# Shaping a nanobody against SH3 domain-binding glutamic acid-rich-like protein

Target, a metazoan SH3 domain-binding glutamic acid-rich-like protein: MSEIRVYYSSVSGCLKTKKQQQHILMVLDGRKIVHTDVDVTQDPENKDKMRRIACNDAALPPQICNGDQYCGDYEGFLNAVEEEKLTEFLKL

Starting nanobody: QLQLVESGGGLVQAGGSLRLSCTASGSVDGMGWFRQGPGKEREFVAYIWVDDDEPYYADSVKGRFTISRDNAKNTLYLQMNSLKSEDTAVYYCAALNFFSSRRPVWGKGTRVTVSS

Predicted structure:
């Protein structure tokens, strides 16, 4: 069973981050990939979990994982889409 | 409720050009084009953010397709040049807005067939 999660920020002041988050959501929905969106601003534990899974104490949204497995950040996502390897990136 | 209406699909010879349109019925923050070829998954083609006008493209269409918007008409365009048979697909418009769910709204699609 897949547990795709997209960690995102609902209150980002960065336009770049907003664009990245929207692109991920559009692609996942368009490919009918079931996922849960986790807002890192609603609970400090959400940001902590994101950073633990990414093994990066400075990680910023967006970050993508499958259960406890780290898939990547936006750059990794974009490369996977362009290489037509999104399923492999998401560890499905 | 946000609705998207695509138009402009049709039959075109390889090497030809076609322009797709998508009109949104309400406010949007970003819009894009996806396509689904025969027996294939729906794939990303191009995306544009309404306020920044900095598009990006799938590698397979770079240099051949141009995405743009007319903000006054709330309409997204996809200019497709140098068409190839592998561009044959149903093309779908997609949109998001800041005030609604993070789930995209999709159009019903417009069919493009590229004959050799």

The site is mostly helical. Along it the target presents L15, K18 and K19, then Q22, H23, a hydrophobic patch of L25, M26 and V27, and finally D29 and G30. Target Y8 and D37 lie on strands alongside. Numbering is sequential along each chain and follows no antibody scheme.

All structures and outcomes here are computed predictions, not measurements, and real binding may differ. Each step makes one change to the template, meaning the best design so far.

## 1. F98->M

Q: Does F98->M bring stronger predicted binding than the starting design has?

A: Yes, and the variant becomes the template. In the binder's CDR3 loop, methionine rests against target K18 as phenylalanine does, while binder F34 gains contact with target G30. A flexible chain may settle here more easily than a rigid ring.

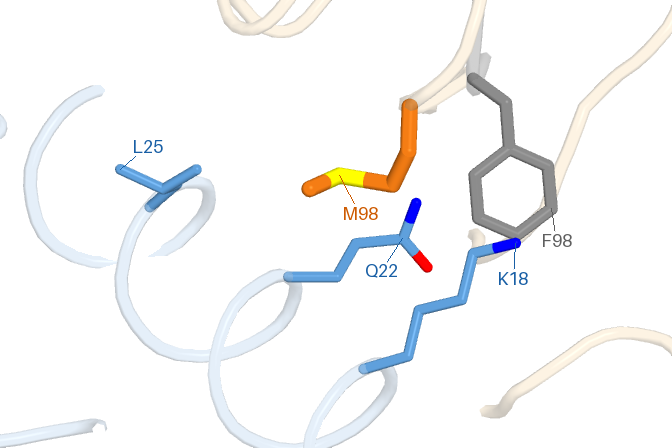
F98->M, with the old side chain in gray, the new one in orange, and target K18, Q22 and L25 in blue. In every panel, a dashed line is a polar contact in that particular model; the description keeps to bonds found in a majority of the models.

## 2. W49->Y

Q: Is the W49->Y variant predicted to bind worse than the template?

A: No, they are comparable, so W49 stays. Either ring at this CDR2 position lies against target L15, K18, K19 and Q22. Elsewhere, binder M98 reaches target L25, but contacts with target G30, R31 and V81 disappear.

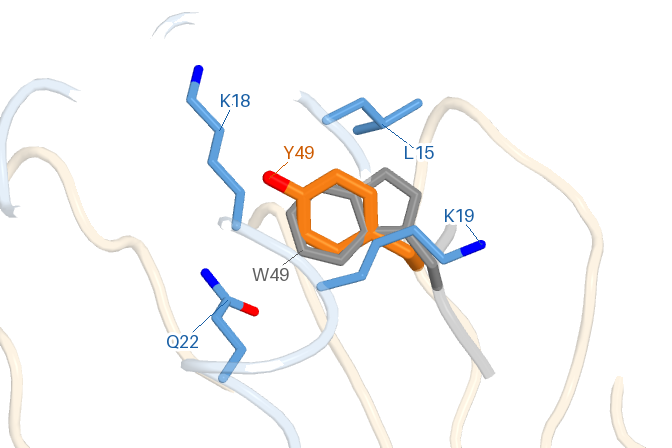
W49->Y beside target L15, K18, K19 and Q22.

## 3. R102->N

Q: Could you tell me whether R102->N gains or loses predicted affinity?

A: Neither, and the template stands. Arginine touches target Y8 and forms a salt bridge with D37. Asparagine hydrogen-bonds to Y8 and nestles against Y8, L25 and D37, perhaps offsetting the loss of that bridge and of binder R42's backbone hydrogen bond to target R31.

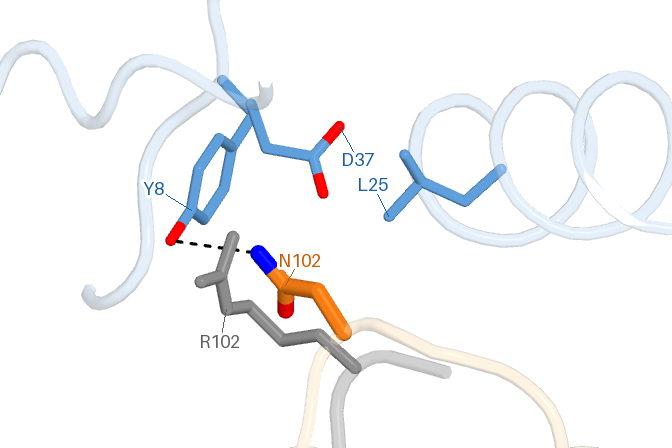
R102->N with target Y8, L25 and D37.

## 4. P104->L

Q: Does P104->L strengthen modelled binding?

A: No, it weakens greatly, and the change is dropped. Proline, late in CDR3, sits against target M26 and D29. With leucine the nanobody cannot be placed reliably, which suggests too little room for a larger side chain.

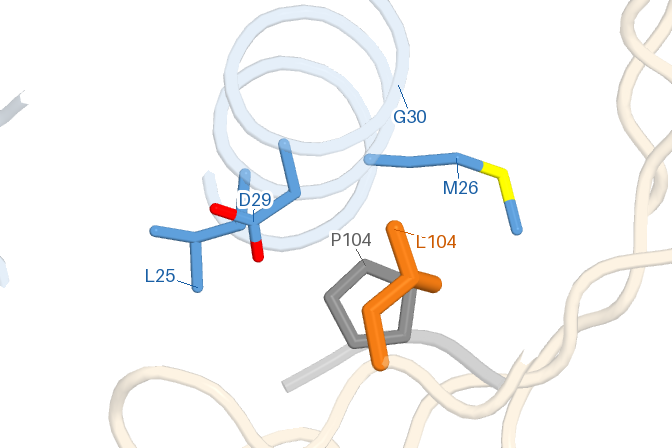
P104->L near target L25, M26, D29 and G30.

## 5. P104->A

Q: Is P104->A expected to bind worse than the template?

A: No, about equally, and proline is retained. Alanine trades proline's packing against target M26 and D29 for a backbone hydrogen bond to D29. Small size seems to matter more here than the proline ring itself.

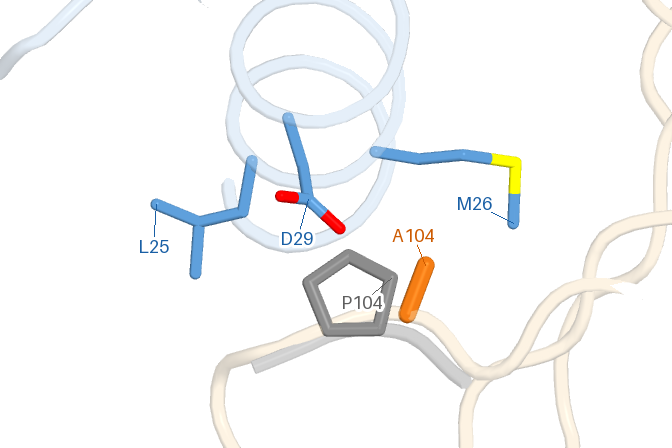
P104->A beside target L25, M26 and D29.

## 6. P104->M

Q: Does P104->M gain or lose computed affinity?

A: It loses a great deal and is discarded. Proline's fit against target M26 and D29 gives way to an uncertain binding arrangement. As methionine fares like leucine, flexibility apparently cannot make up for extra bulk.

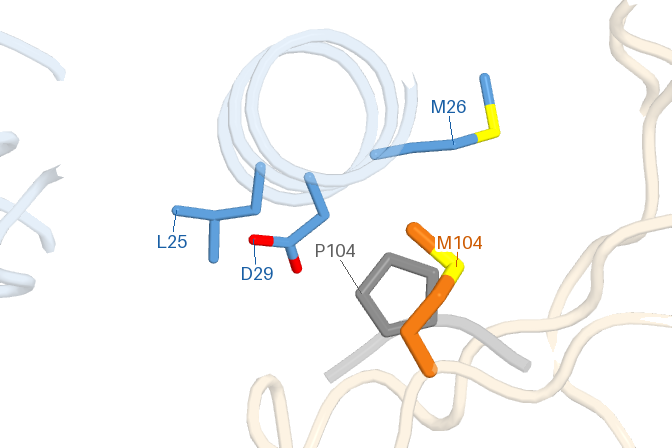
P104->M with target L25, M26 and D29.

## 7. A95->K

Q: Does A95->K lead to tighter predicted binding?

A: No, to far weaker binding, so alanine stays. At the base of CDR3, A95 only grazes target M26, and the lysine variant yields no dependable complex. A long, charged chain may disturb the loop's footing, though there are no new contacts to confirm this.

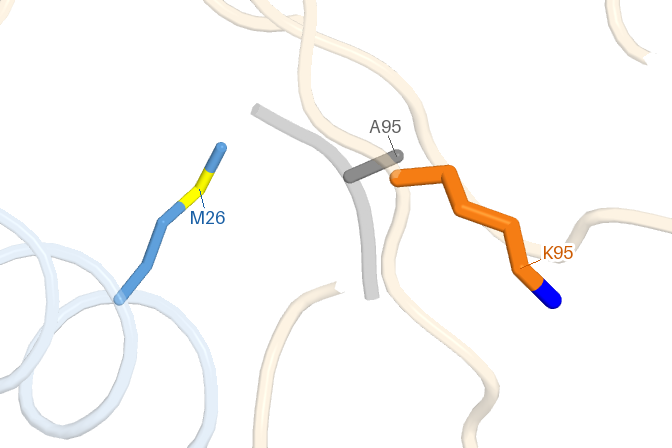
A95->K near target M26.

## 8. L96->F

Q: Is L96->F a poorer binder than the template in the predictions?

A: No, they are similar, and leucine remains. Both residues meet target Q22 and M26. The ring also reaches target L25, but binder R42 loses its backbone hydrogen bond to target R31, so gain and loss may cancel.

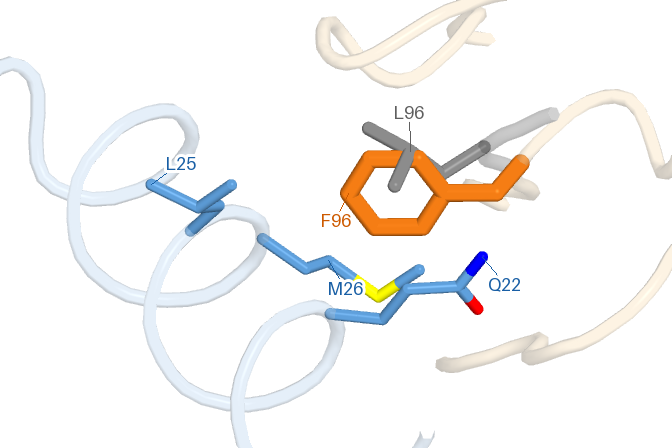
L96->F beside target Q22, L25 and M26.

## 9. Y47->R

Q: Which way does Y47->R move expected affinity?

A: Down, and the template keeps tyrosine. At the edge of CDR2, its ring leans on target H23 and M26, whereas arginine leaves the binder's placement uncertain. A positive charge probably suits this partly hydrophobic surface, near target K19, less well.

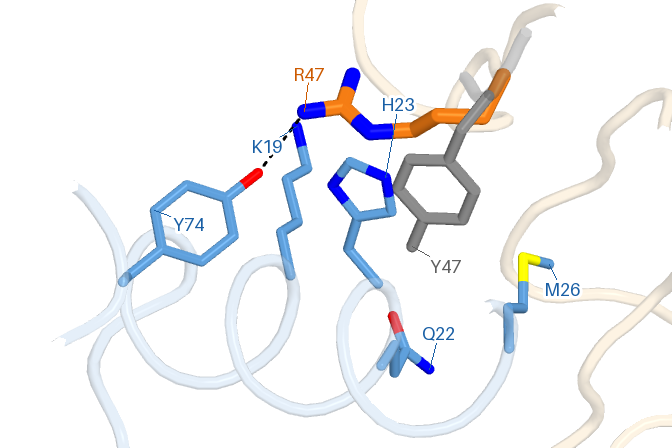
Y47->R among target K19, Q22, H23, M26 and Y74.

## 10. G30->P

Q: Does G30->P, in the binder's CDR1, improve modelled binding?

A: No, binding weakens, and glycine stays. Proline presses on target Q22 and M26, which glycine only brushes, and binder W49 gains a hydrogen bond to Q22. However, binder F34 leaves M26, and binder D59 and S60 lose hydrogen bonds to target E82 and E84. Filling this space may shift the whole nanobody.

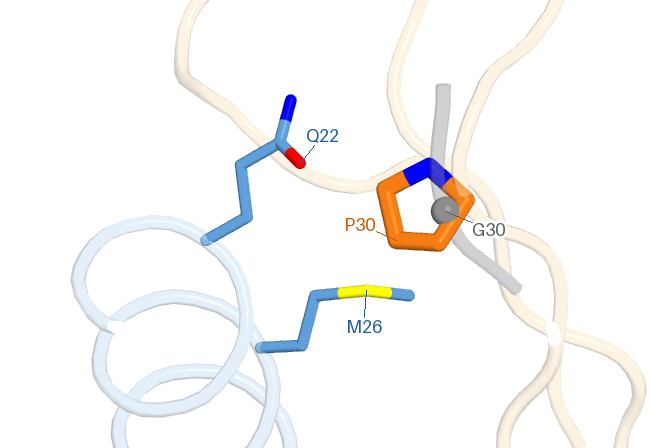
Binder G30->P with target Q22 and M26.

## 11. R102->T

Q: Is the R102->T variant predicted to bind worse than the template?

A: No, it is better and becomes the new template. Threonine replaces the salt bridge to target D37 with a hydrogen bond and fits against Y8, L25 and D37. Binder M98 also gains target Y8 and L25, though contacts with target H23, G30 and V81 lapse. Asparagine covers the same patch without benefit, so threonine's branched shape or its bond to D37 may be the difference.

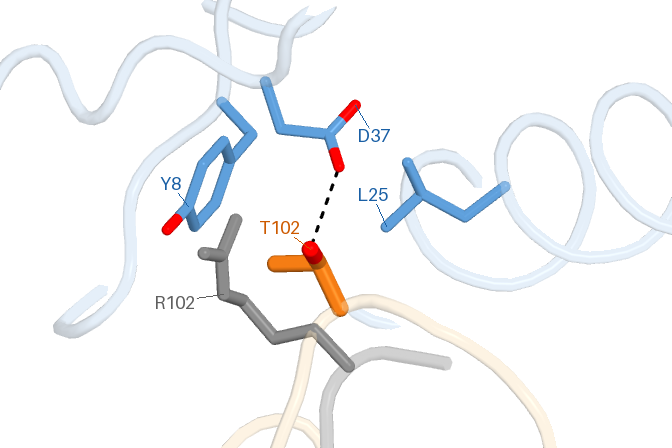
R102->T beside target Y8, L25 and D37.

## 12. L96->W

Q: Does L96->W raise or lower computed affinity?

A: It lowers it, so leucine is kept. In this template leucine contacts target Q22 and L25, while tryptophan contacts Q22 and M26. Binder M98 loses its hold on target Y8 and L25, suggesting that the double ring crowds its neighbor.

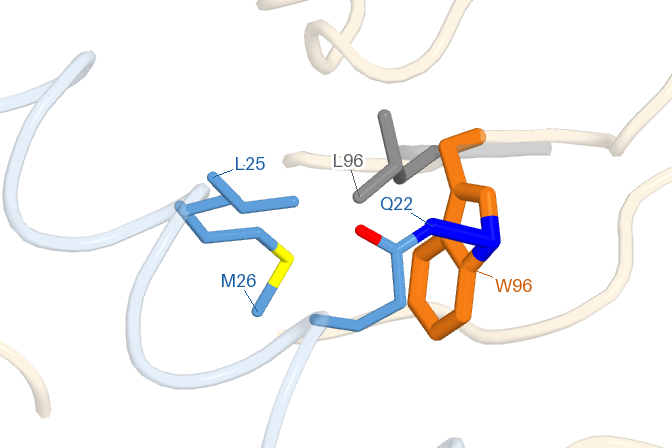
L96->W with target Q22, L25 and M26.

## 13. T102->Q

Q: Does T102->Q give stronger predicted binding?

A: No, weaker, and threonine stays. Glutamine touches and hydrogen-bonds to target Y8 but gives up L25 and D37. Binder R103 also loses its links to target H35 and D37, so the change plausibly displaces this stretch of CDR3.

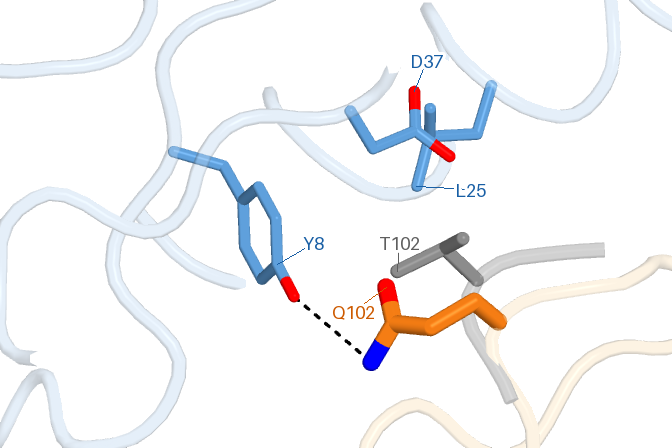
T102->Q near target Y8, L25 and D37.

## 14. R103->K

Q: Is modelled binding worse with R103->K?

A: No, it is comparable, and the template is unchanged. Arginine lies against target H35, hydrogen-bonds to its backbone and pairs with D37. Lysine forms a salt bridge with target D29 instead, apparently a fair exchange.

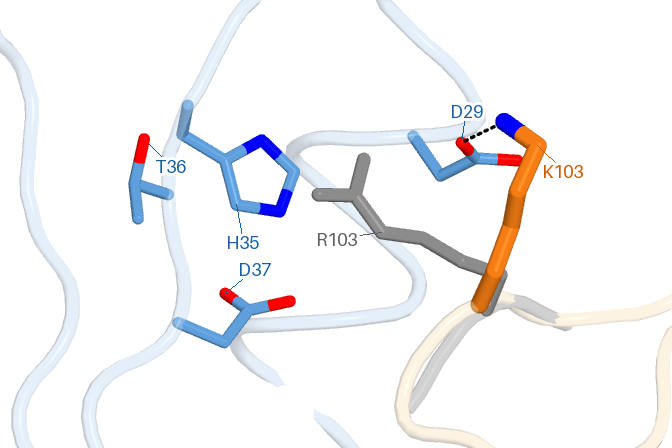
R103->K with target D29, H35, T36 and D37.

## 15. A95->F

Q: Could you say whether A95->F gains or loses predicted affinity?

A: It loses affinity and is set aside. The ring, like alanine, scarcely reaches target M26. Binder L96 gains a backbone hydrogen bond to target Q22 and binder F99 meets target K18, but binder T102 and R103 lose contacts with target D37 and H35. Bulk at its base seems to reshape the loop.

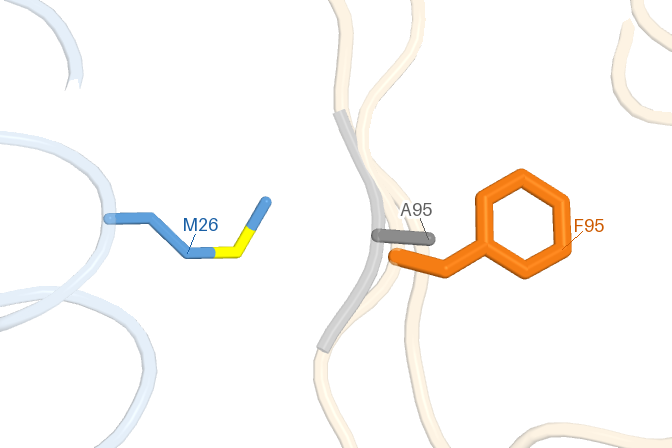
A95->F near target M26.

## 16. Y56->Q

Q: Does Y56->Q tighten expected binding?

A: No, it roughly matches the template, which keeps tyrosine. Just beyond CDR2, tyrosine touches target H23 and L78, while glutamine retains only H23. The L78 contact therefore appears dispensable.

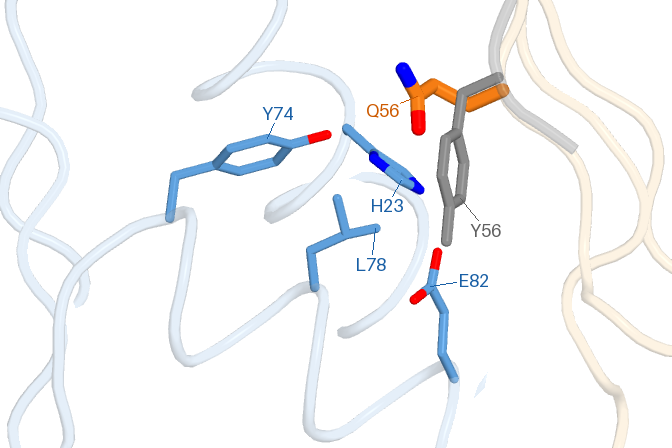
Y56->Q among target H23, Y74, L78 and E82.

## 17. W49->Y

Q: On the template that now carries T102, is W49->Y predicted to bind worse?

A: No, it is far better and is carried forward. Both rings contact target L15, K18, K19 and Q22, so the contacts do not explain the gain. The same change is neutral in step 2, and the two templates differ only at binder position 102, which suggests that these positions influence each other.

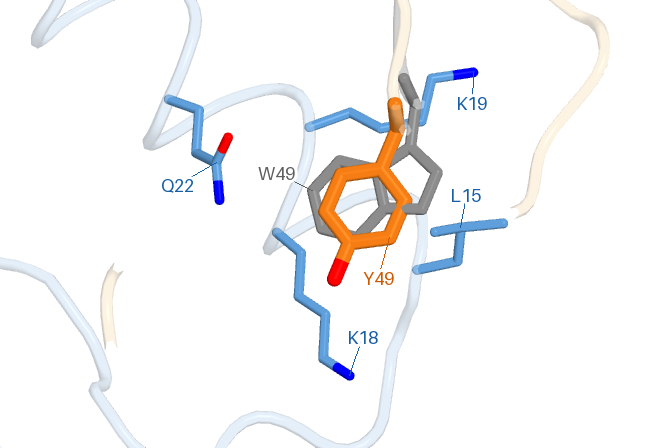
W49->Y with target L15, K18, K19 and Q22.

## 18. A94->S

Q: Does A94->S add to computed affinity or take from it?

A: It takes from it, so alanine remains. Both residues make only glancing contact with target M26, leaving the cause unclear. A hydroxyl may be unwelcome beside this hydrophobic patch.

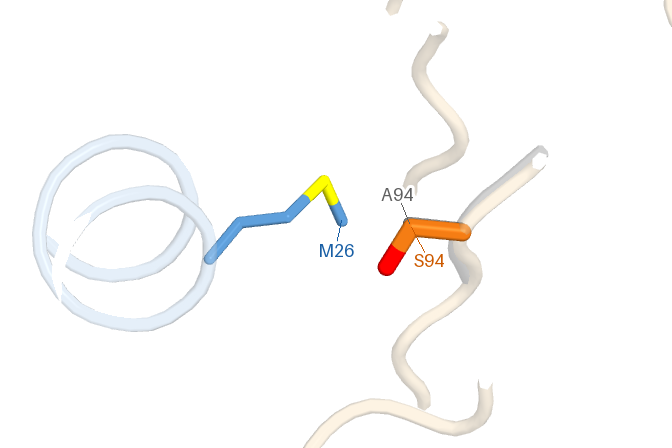
A94->S near target M26.

## The resulting design

The best design combines F98->M, R102->T and W49->Y, and is predicted to bind far better than the starting nanobody.

Final sequence: QLQLVESGGGLVQAGGSLRLSCTASGSVDGMGWFRQGPGKEREFVAYIYVDDDEPYYADSVKGRFTISRDNAKNTLYLQMNSLKSEDTAVYYCAALNMFSSTRPVWGKGTRVTVSS

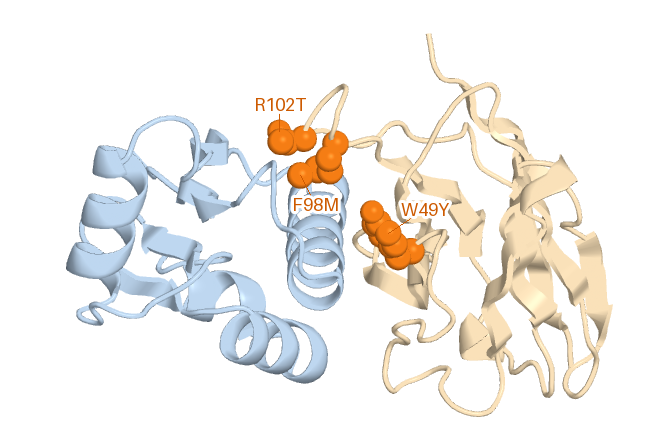
The whole final complex, with the target in pale blue, the binder in pale orange and the side chains that differ from the start as orange spheres.

## What this target wants

The predictions favor a hydrophobic cover over target M26, supplied by binder F34, Y47, L96 and P104. Toward one end of the helix, they favor an aromatic residue at binder position 49 against target L15, K18, K19 and Q22, preferably tyrosine once T102 is present, with binder D52 pairing with K19. Toward the other, binder W106 hydrogen-bonds to target D29.

Beside the helix, the preferred binder residues are a flexible methionine at 98 and a compact threonine at 102, which share target Y8 and L25 while the threonine bonds to D37. Either arginine or lysine at binder position 103 finds an acidic partner, and position 56 tolerates glutamine.

On the binder, the predictions argue against leucine or methionine at 104, large residues at 95, tryptophan at 96, arginine at 47, serine at 94 and proline at 30. They favor keeping small residues small around target M26, judging each new contact against what it costs elsewhere, and retrying a neutral change after the template has moved on.